The target was a bacterial dihydrodipicolinate synthase family protein: MLLKLTSQLSYTNILLGQKLVYSLKEMLELVKIPQVVCIKMGTRDMARWRWDYEQLKEAAPDVPVITCHDEYLLASLLEGCDGALIGFAGFVPELMVEVVHAALNGDLVGARKARQLVDPLARIVYNFGEPSSDAHQRMKCARWLMRRFPSMTMRRPLRQLPDDEVTSIRNNLEKIGYECKR

The starting design was a 94-residue minibinder: DPLFDSVFDEDSDDPFEIKVLIFRKKGKIIYIPFVKINDPDAAEEALEILGEILDLIAKLEPKVKEQTEKARKDAEEKVKNGTPPYKIEIIITN

The two are predicted to dock like this:
């Protein structure tokens, strides 16, 4: 479970590694800090997400609580989430804007339709929602194949994708209509 | 900028990175594209993608069109007049 805090001016990136989690008690203290401008909650445990969200909004209604998990984006927004930090923006602009805009305006039908446009891409990148460092590598590979990124080389120690995995990503992108690099 | 730095992996070697923060606060929707351009040779591509994002925001929010046009020009000027890494943070409010 990964929790992140975003602060402005006096507090920089309160990002803890994937193995660190703030408790609800800790988050309730953090939202009292004037420099904390929003809370980013990325937990995959949606029962806990909902409980923590309700407590945070009760304690600090003016502090936005946002999501960053594309696979739970609409679910979080339906529960009342204030917004999202979207990593797909450099990859697929449609995901970043249409889903979130529709949901924040209460247009559930439109949000579901927009999500259907991006669901196949999310499956390619996230490998059906498995939490792994490979998601970053797969997104970089997909961007490179679609000519949106000059290189898919990963910084060490992250592993490079094997050729058969690159081929699989290319084939799946082509199946849904994208032209890809060879 | 602490917000900008919290969005990106500080150690990334990617030629450029783009993320968008979108949230509602006090009845407004705020759109914040973040663009980091580490490799000046990738700047044209990064700015093109940013332009596509801004055009989409203006399509969905026609009343912010002038904000998006100004933001694009400001981003292009920052790359023209600056040195890498270029750090672009745009705030659009409906």

At the site, the binder's first strand formed backbone hydrogen bonds with target Asp82, Ala84 and Ile86. Its second helix lay against a helical face of the target running from Pro93 to His101, and one of its loops reached target Lys140, Phe149 and Arg155.

All structures and binding effects described here were computed, not measured. Each design was compared with the reference, the best design up to that point.

## Design 1: first helix and strand

The binder was changed by V7A, V20I and I22S, and binding was predicted to suffer. Binder Ile22 had packed against target Ile86, Val97 and Val100, whereas serine kept only the backbone hydrogen bond to target Ala84. Contacts at positions 7 and 20 were unchanged. A small polar group in a hydrophobic patch was the likeliest cause, though no edit was tested alone.

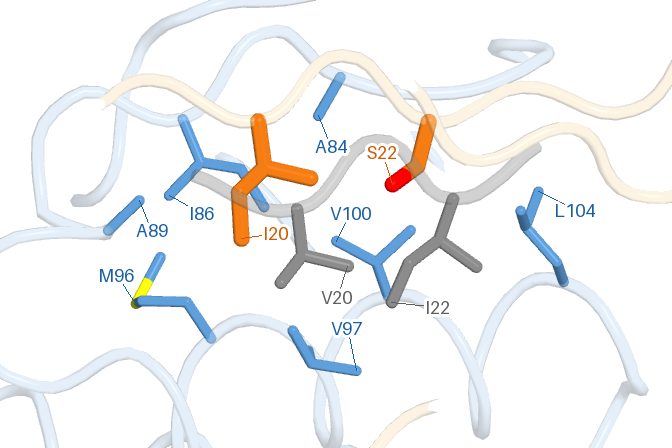
I22S and V20I near target Ile86, Ala89, Val97 and Val100, with old side chains gray, new ones orange and target residues blue. The close-ups each come from a single predicted structure, whose polar contacts are dashed; the discussion ignores those that don't recur across predictions.

## Design 2: two helices

With D5T, S6L and I53L, predicted affinity stayed about where it was. Binder positions 5 and 6 had lacked steady contacts. Now Thr5 hydrogen-bonded to target Tyr11, and Leu6 met target Gln8 and Lys19. Binder Leu53 added target Val97 to its contact with Pro93. The binder shifted, and the extra contacts brought no net benefit.

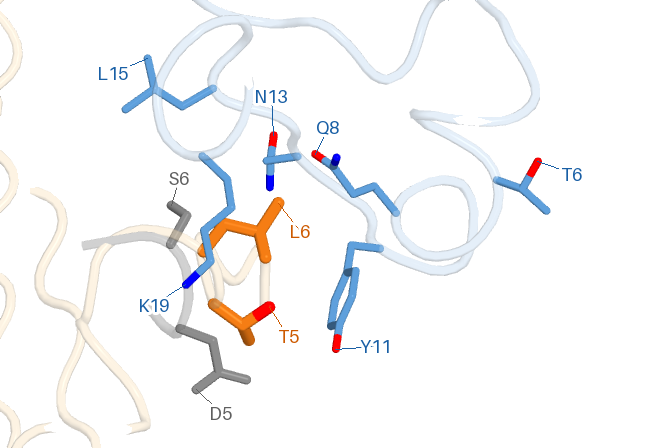
S6L and D5T beside target Gln8, Tyr11 and Lys19.

## Design 3: position 23

No effect on affinity was expected from F23L. Leucine rested on target Pro64 as phenylalanine had, suggesting that this strand position did not need an aromatic ring.

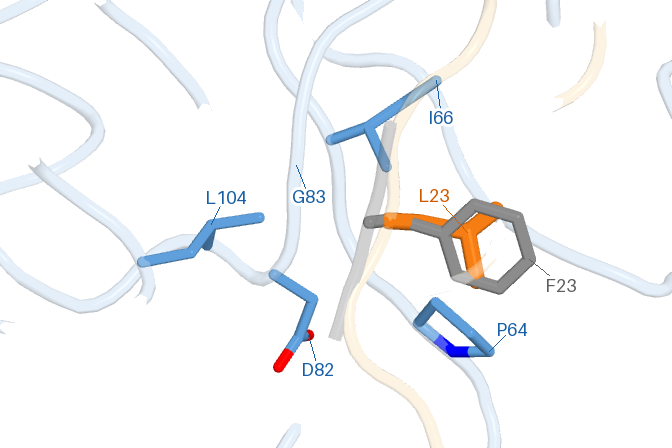
F23L near target Pro64 and Ile66.

## Design 4: position 29

Introduced into the reference, I29L produced no net change in modelled binding. Both hydrophobic isomers reached target Leu104 from the second strand. Binder Arg24 also gained a hydrogen bond to target Asn105, without evident advantage.

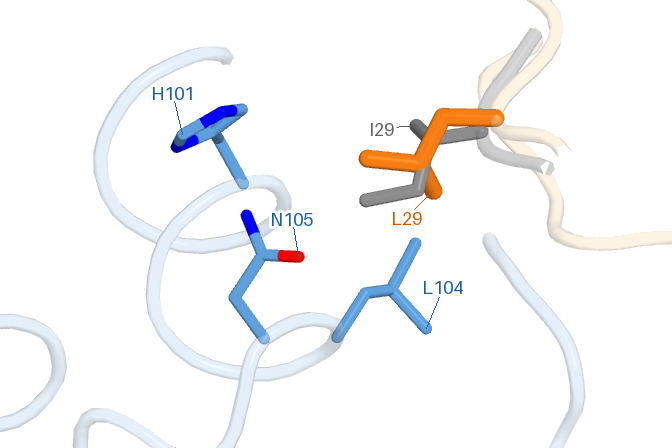
I29L near target His101, Leu104 and Asn105.

## Design 5: position 14

With D14A, the modelled complex seemed just as tightly bound. The loop aspartate had formed a salt bridge with target Lys140 and touched Phe149; alanine met target His136 instead. The bridge appeared dispensable, perhaps because pairing charges barely repays the cost of removing their water.

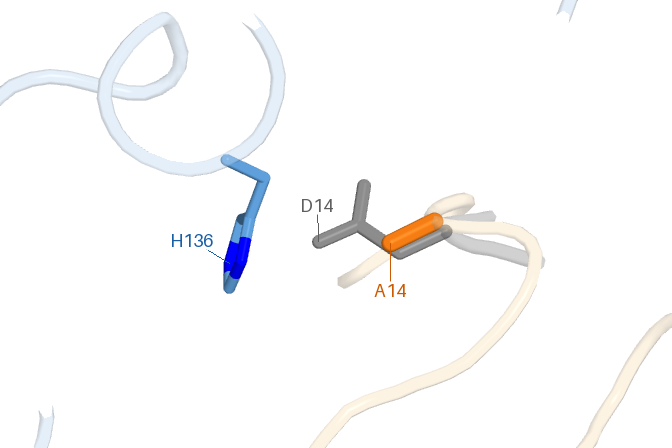
D14A beside target His136, with the old binder superimposed on the new pose.

## Design 6: position 52

The E52D variant was predicted to be an equivalent binder. The edit shortened a side chain on the second helix but preserved its negative charge, and neither residue contacted the target steadily.

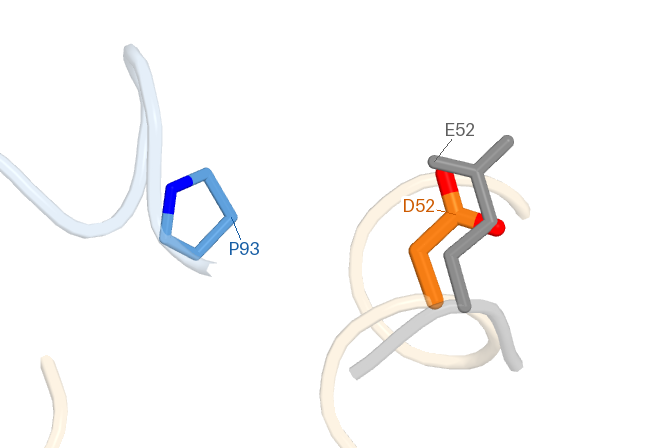
E52D near target Pro93.

## Design 7: position 60

The binder was changed by L60Y, with no net effect predicted. At the end of the second helix, leucine had lain against target His101, and the larger tyrosine also reached Glu98. Hydrogen bonds appeared elsewhere, to target Gln18, Lys19 and His136, but again more contacts did not mean a better design.

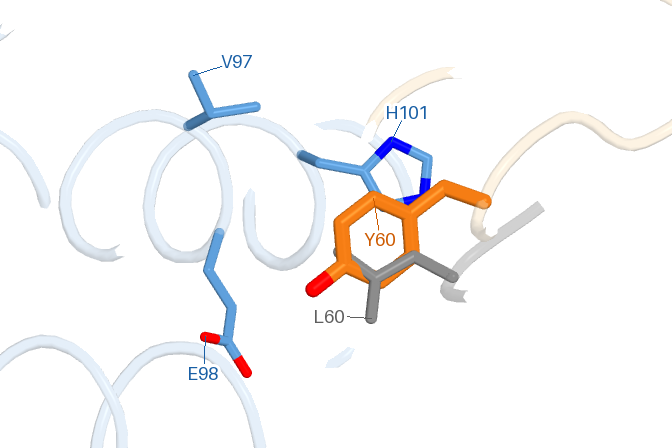
Target Val97, Glu98 and His101 around L60Y.

## Design 8: first helix, loop and strand

With P2F, S12D and V20E, predicted affinity fell. Binder Glu20 kept the backbone bond to target Ile86 but lost valine's packing on Ala89, and a carboxylate probably suited these nonpolar surroundings poorly. Binder Phe2 gave up proline's contacts with target Leu9 and Thr12, while position 12 remained marginal. The binder also moved, losing loop contacts with target Pro150 and Arg155, so no single edit could be blamed.

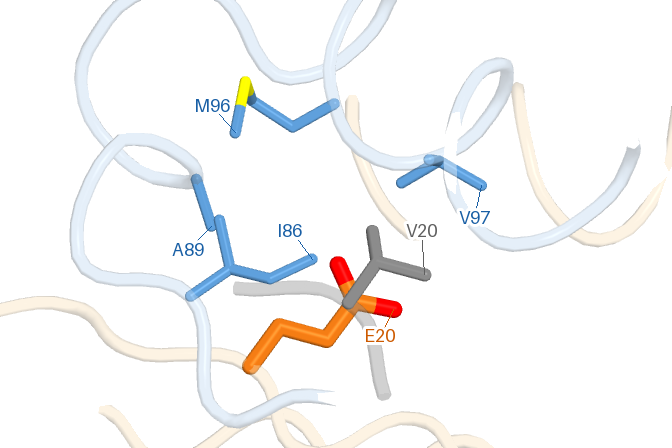
V20E among target Ile86, Ala89, Met96 and Val97.

## Design 9: three threonines

The expected effect of L3T, S6T and R24T on affinity was negligible. Binder Thr3 bonded to the backbone of target Thr6 and packed on Leu9, where leucine had only grazed the surface. Binder position 6 still had no steady partner. Binder Thr24 kept the strand pairing and traded arginine's hydrogen bond to target Leu104 for another to Asp82. As the binder shifted, its second helix gained contacts and its loop lost them, possibly in balance.

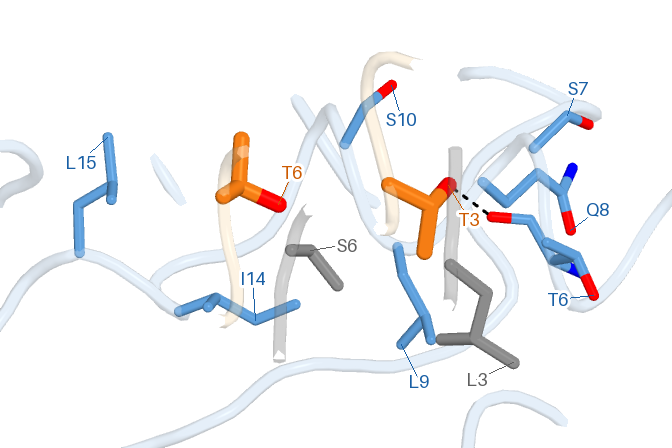
L3T and S6T near target Thr6, Gln8 and Leu9.

## Design 10: positions 2, 15 and 19

Introduced into the reference, P2D, P15D and K19R produced a predicted loss in binding. Binder Pro15 had packed on target Phe149 and Pro150. In a shifted pose, Asp15 turned to target His136 and Arg155 and took over the Lys140 salt bridge from binder Asp14. Binder Asp2 lost proline's contacts, and position 19 stayed peripheral. The polar bonds may not have compensated for the packing of two prolines.

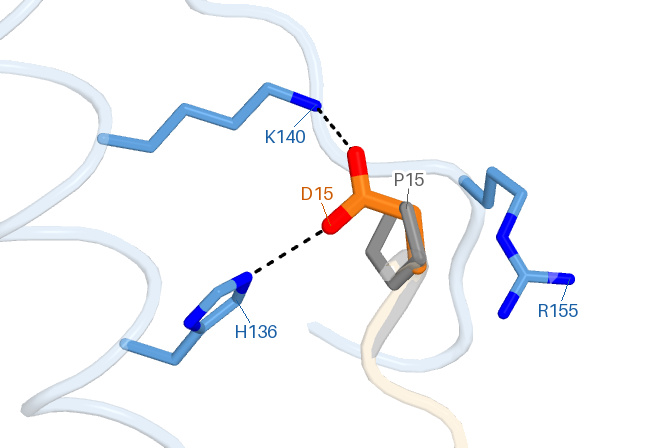
P15D with target His136, Lys140 and Arg155, the old binder overlaid on the new pose.

## Design 11: positions 13, 21 and 53

With D13N, L21V and I53T, the complex seemed about as tightly bound in the model. Binder Val21 still covered target Leu85, and Thr53 still met target Pro93, so smaller side chains apparently sufficed. Binder Asn13 lost aspartate's contact with target Arg155, while binder Phe16 gained one with target Arg143.

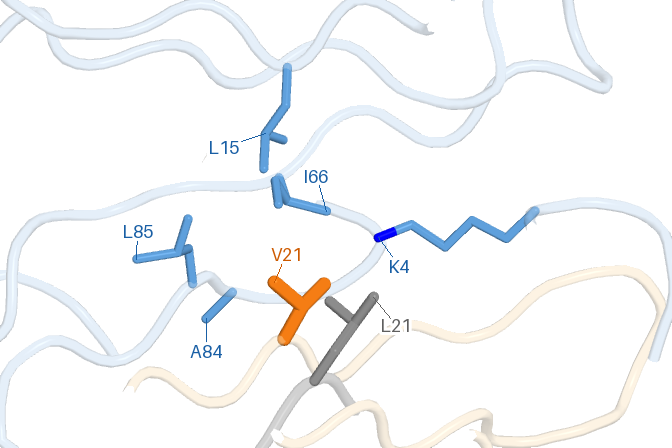
L21V near target Ile66, Ala84 and Leu85.

## Design 12: position 56

The L56K variant was predicted to be an improved binder, and it became the reference. On the second helix, leucine had packed against target Glu94 and Val97. Lysine retained both contacts and added a salt bridge to target Glu98. The binder shifted, and its Glu45 packed on target Phe149. A side chain with both hydrocarbon and a polar group plausibly suited this acidic surface better than leucine.

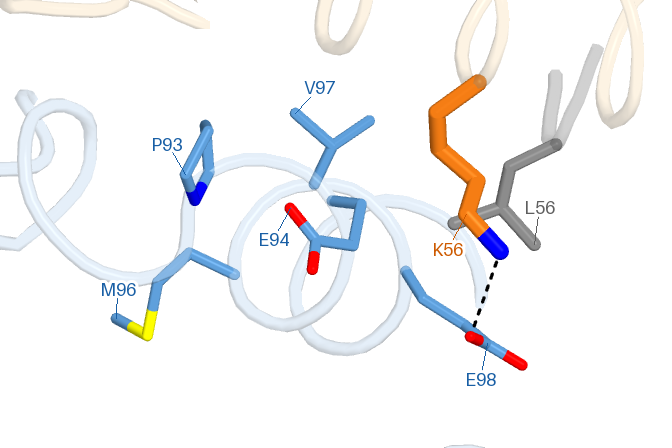
L56K facing target Glu94, Val97 and Glu98.

## Design 13: positions 19, 44 and 56

The binder was changed by K19E, E44D and K56T, and no net effect on binding was predicted. Binder Thr56 kept the packing but lost the bridge to target Glu98. Binder Glu19 stayed on target Leu85 and added a hydrogen bond to the Gly87 backbone, while position 44 had no steady contact. Compensation among the edits remained possible.

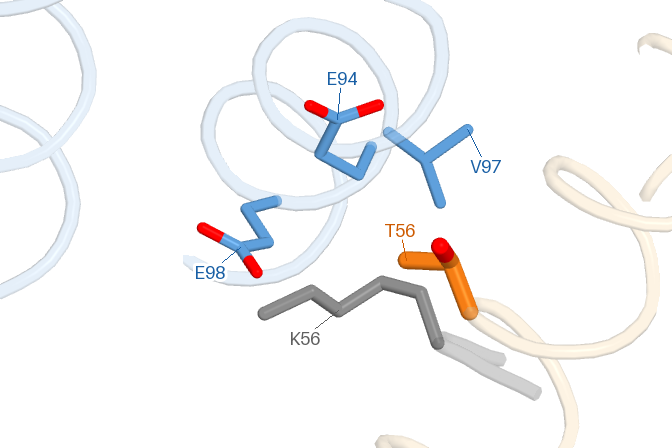
K56T near target Glu94, Val97 and Glu98.

## Design 14: position 56 alone

With K56T alone, computed affinity held roughly steady. The salt bridge again disappeared while packing on target Glu94 and Val97 remained, and the binder shifted so that its Leu60 met target Glu98. The bridge was therefore unlikely to be the whole explanation for the L56K gain. Lysine and threonine may both have served by offering polarity beside the glutamates.

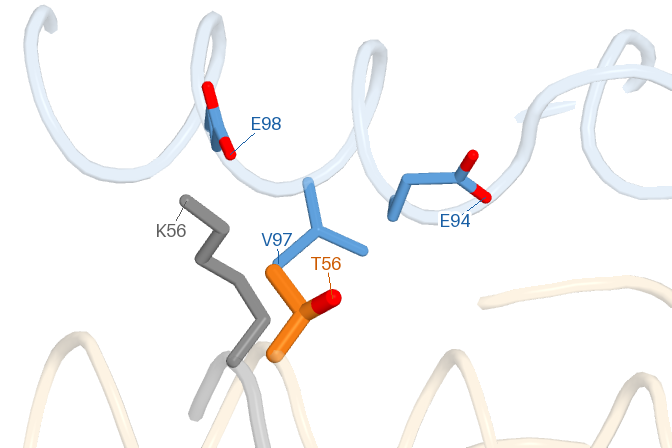
The single edit K56T with target Glu94, Val97 and Glu98.

## Design 15: positions 7, 25 and 61

Little effect on affinity was expected from V7A, K25Q and E61K. Binder Ala7 and Gln25 only brushed target Leu85 and Pro64, respectively, where their predecessors had packed. Binder Lys61 lost glutamate's hydrogen bond to target His101. Two new interactions may have compensated: binder Tyr31 bonded to that histidine, and binder Asp9 paired with target Lys40.

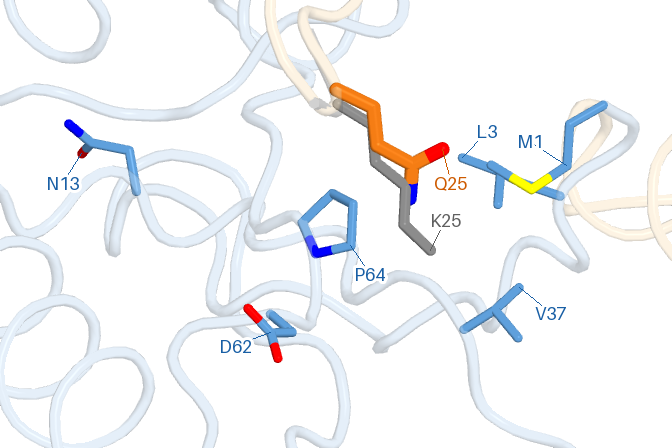
K25Q near target Leu3, Val37 and Pro64.

## Design 16: three glutamates

Introduced into the reference, E52L, E76K and E89V produced a predicted gain in binding and were kept. In this reference, binder Glu52 formed a salt bridge with target Arg148 but also lay close to the like charge of target Glu94. Leucine made only glancing contact with either, so relief of repulsion was a plausible explanation.

Binder positions 76 and 89 had no steady target contacts before or after, yet could have acted through overall charge or the fold. The binder also shifted, its Asp13 pairing with target Arg155 and its Ile49 packing on target Arg148. No edit could be credited alone.

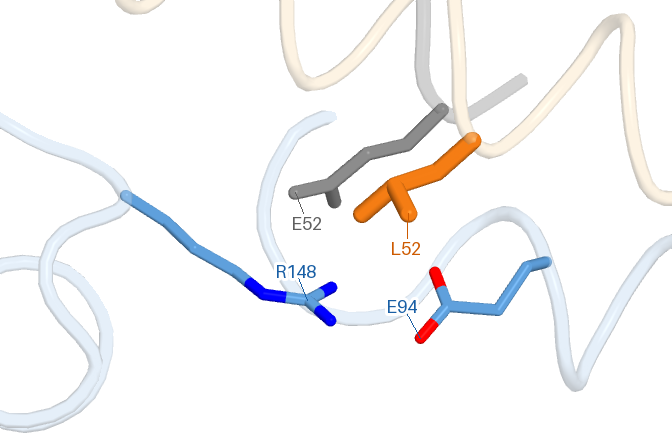
E52L near target Glu94 and Arg148.

## What the target favored

Design 16 was the best overall. Carrying E52L, L56K, E76K and E89V, it had a confidently modelled interface and was predicted to bind far better than the starting design.

Its sequence was: DPLFDSVFDEDSDDPFEIKVLIFRKKGKIIYIPFVKINDPDAAEEALEILGLILDKIAKLEPKVKEQTEKARKDAKEKVKNGTPPYKIVIIITN

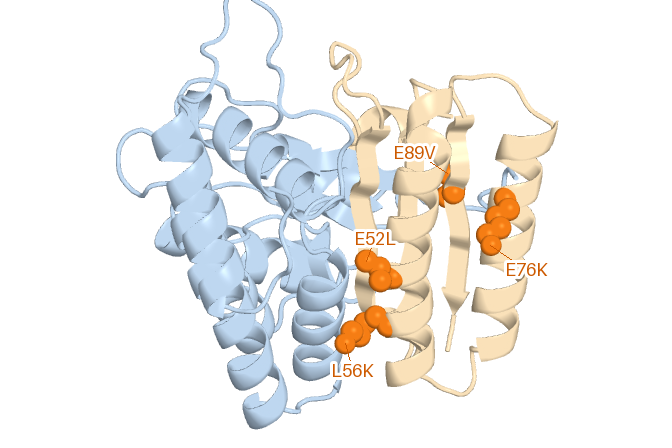
The final complex, with the target pale blue, the binder pale orange and side chains that differ from the start as orange spheres.

The predictions favored a binder strand paired through positions 20, 22 and 24 with target Ile86, Ala84 and Asp82. Hydrophobic side chains at 20 and 22 suited the patch formed by target Ile86, Val97 and Val100. Moderately sized nonpolar residues sufficed at binder positions 21, 23 and 29, against target Leu85, Pro64 and Leu104.

Along the binder's second helix, the predictions favored lysine or threonine at 56, facing target Glu94, Val97 and Glu98, and, less certainly, an uncharged residue at 52. Positions 53 and 60 tolerated different side chains that maintained packing on target Pro93 and His101.

The changes to avoid, each seen only in combination, were serine at binder position 22, glutamate at 20, and replacement of the prolines at 2 and 15. Extra hydrogen bonds or contacts around the rim were not in themselves enough to improve predicted binding.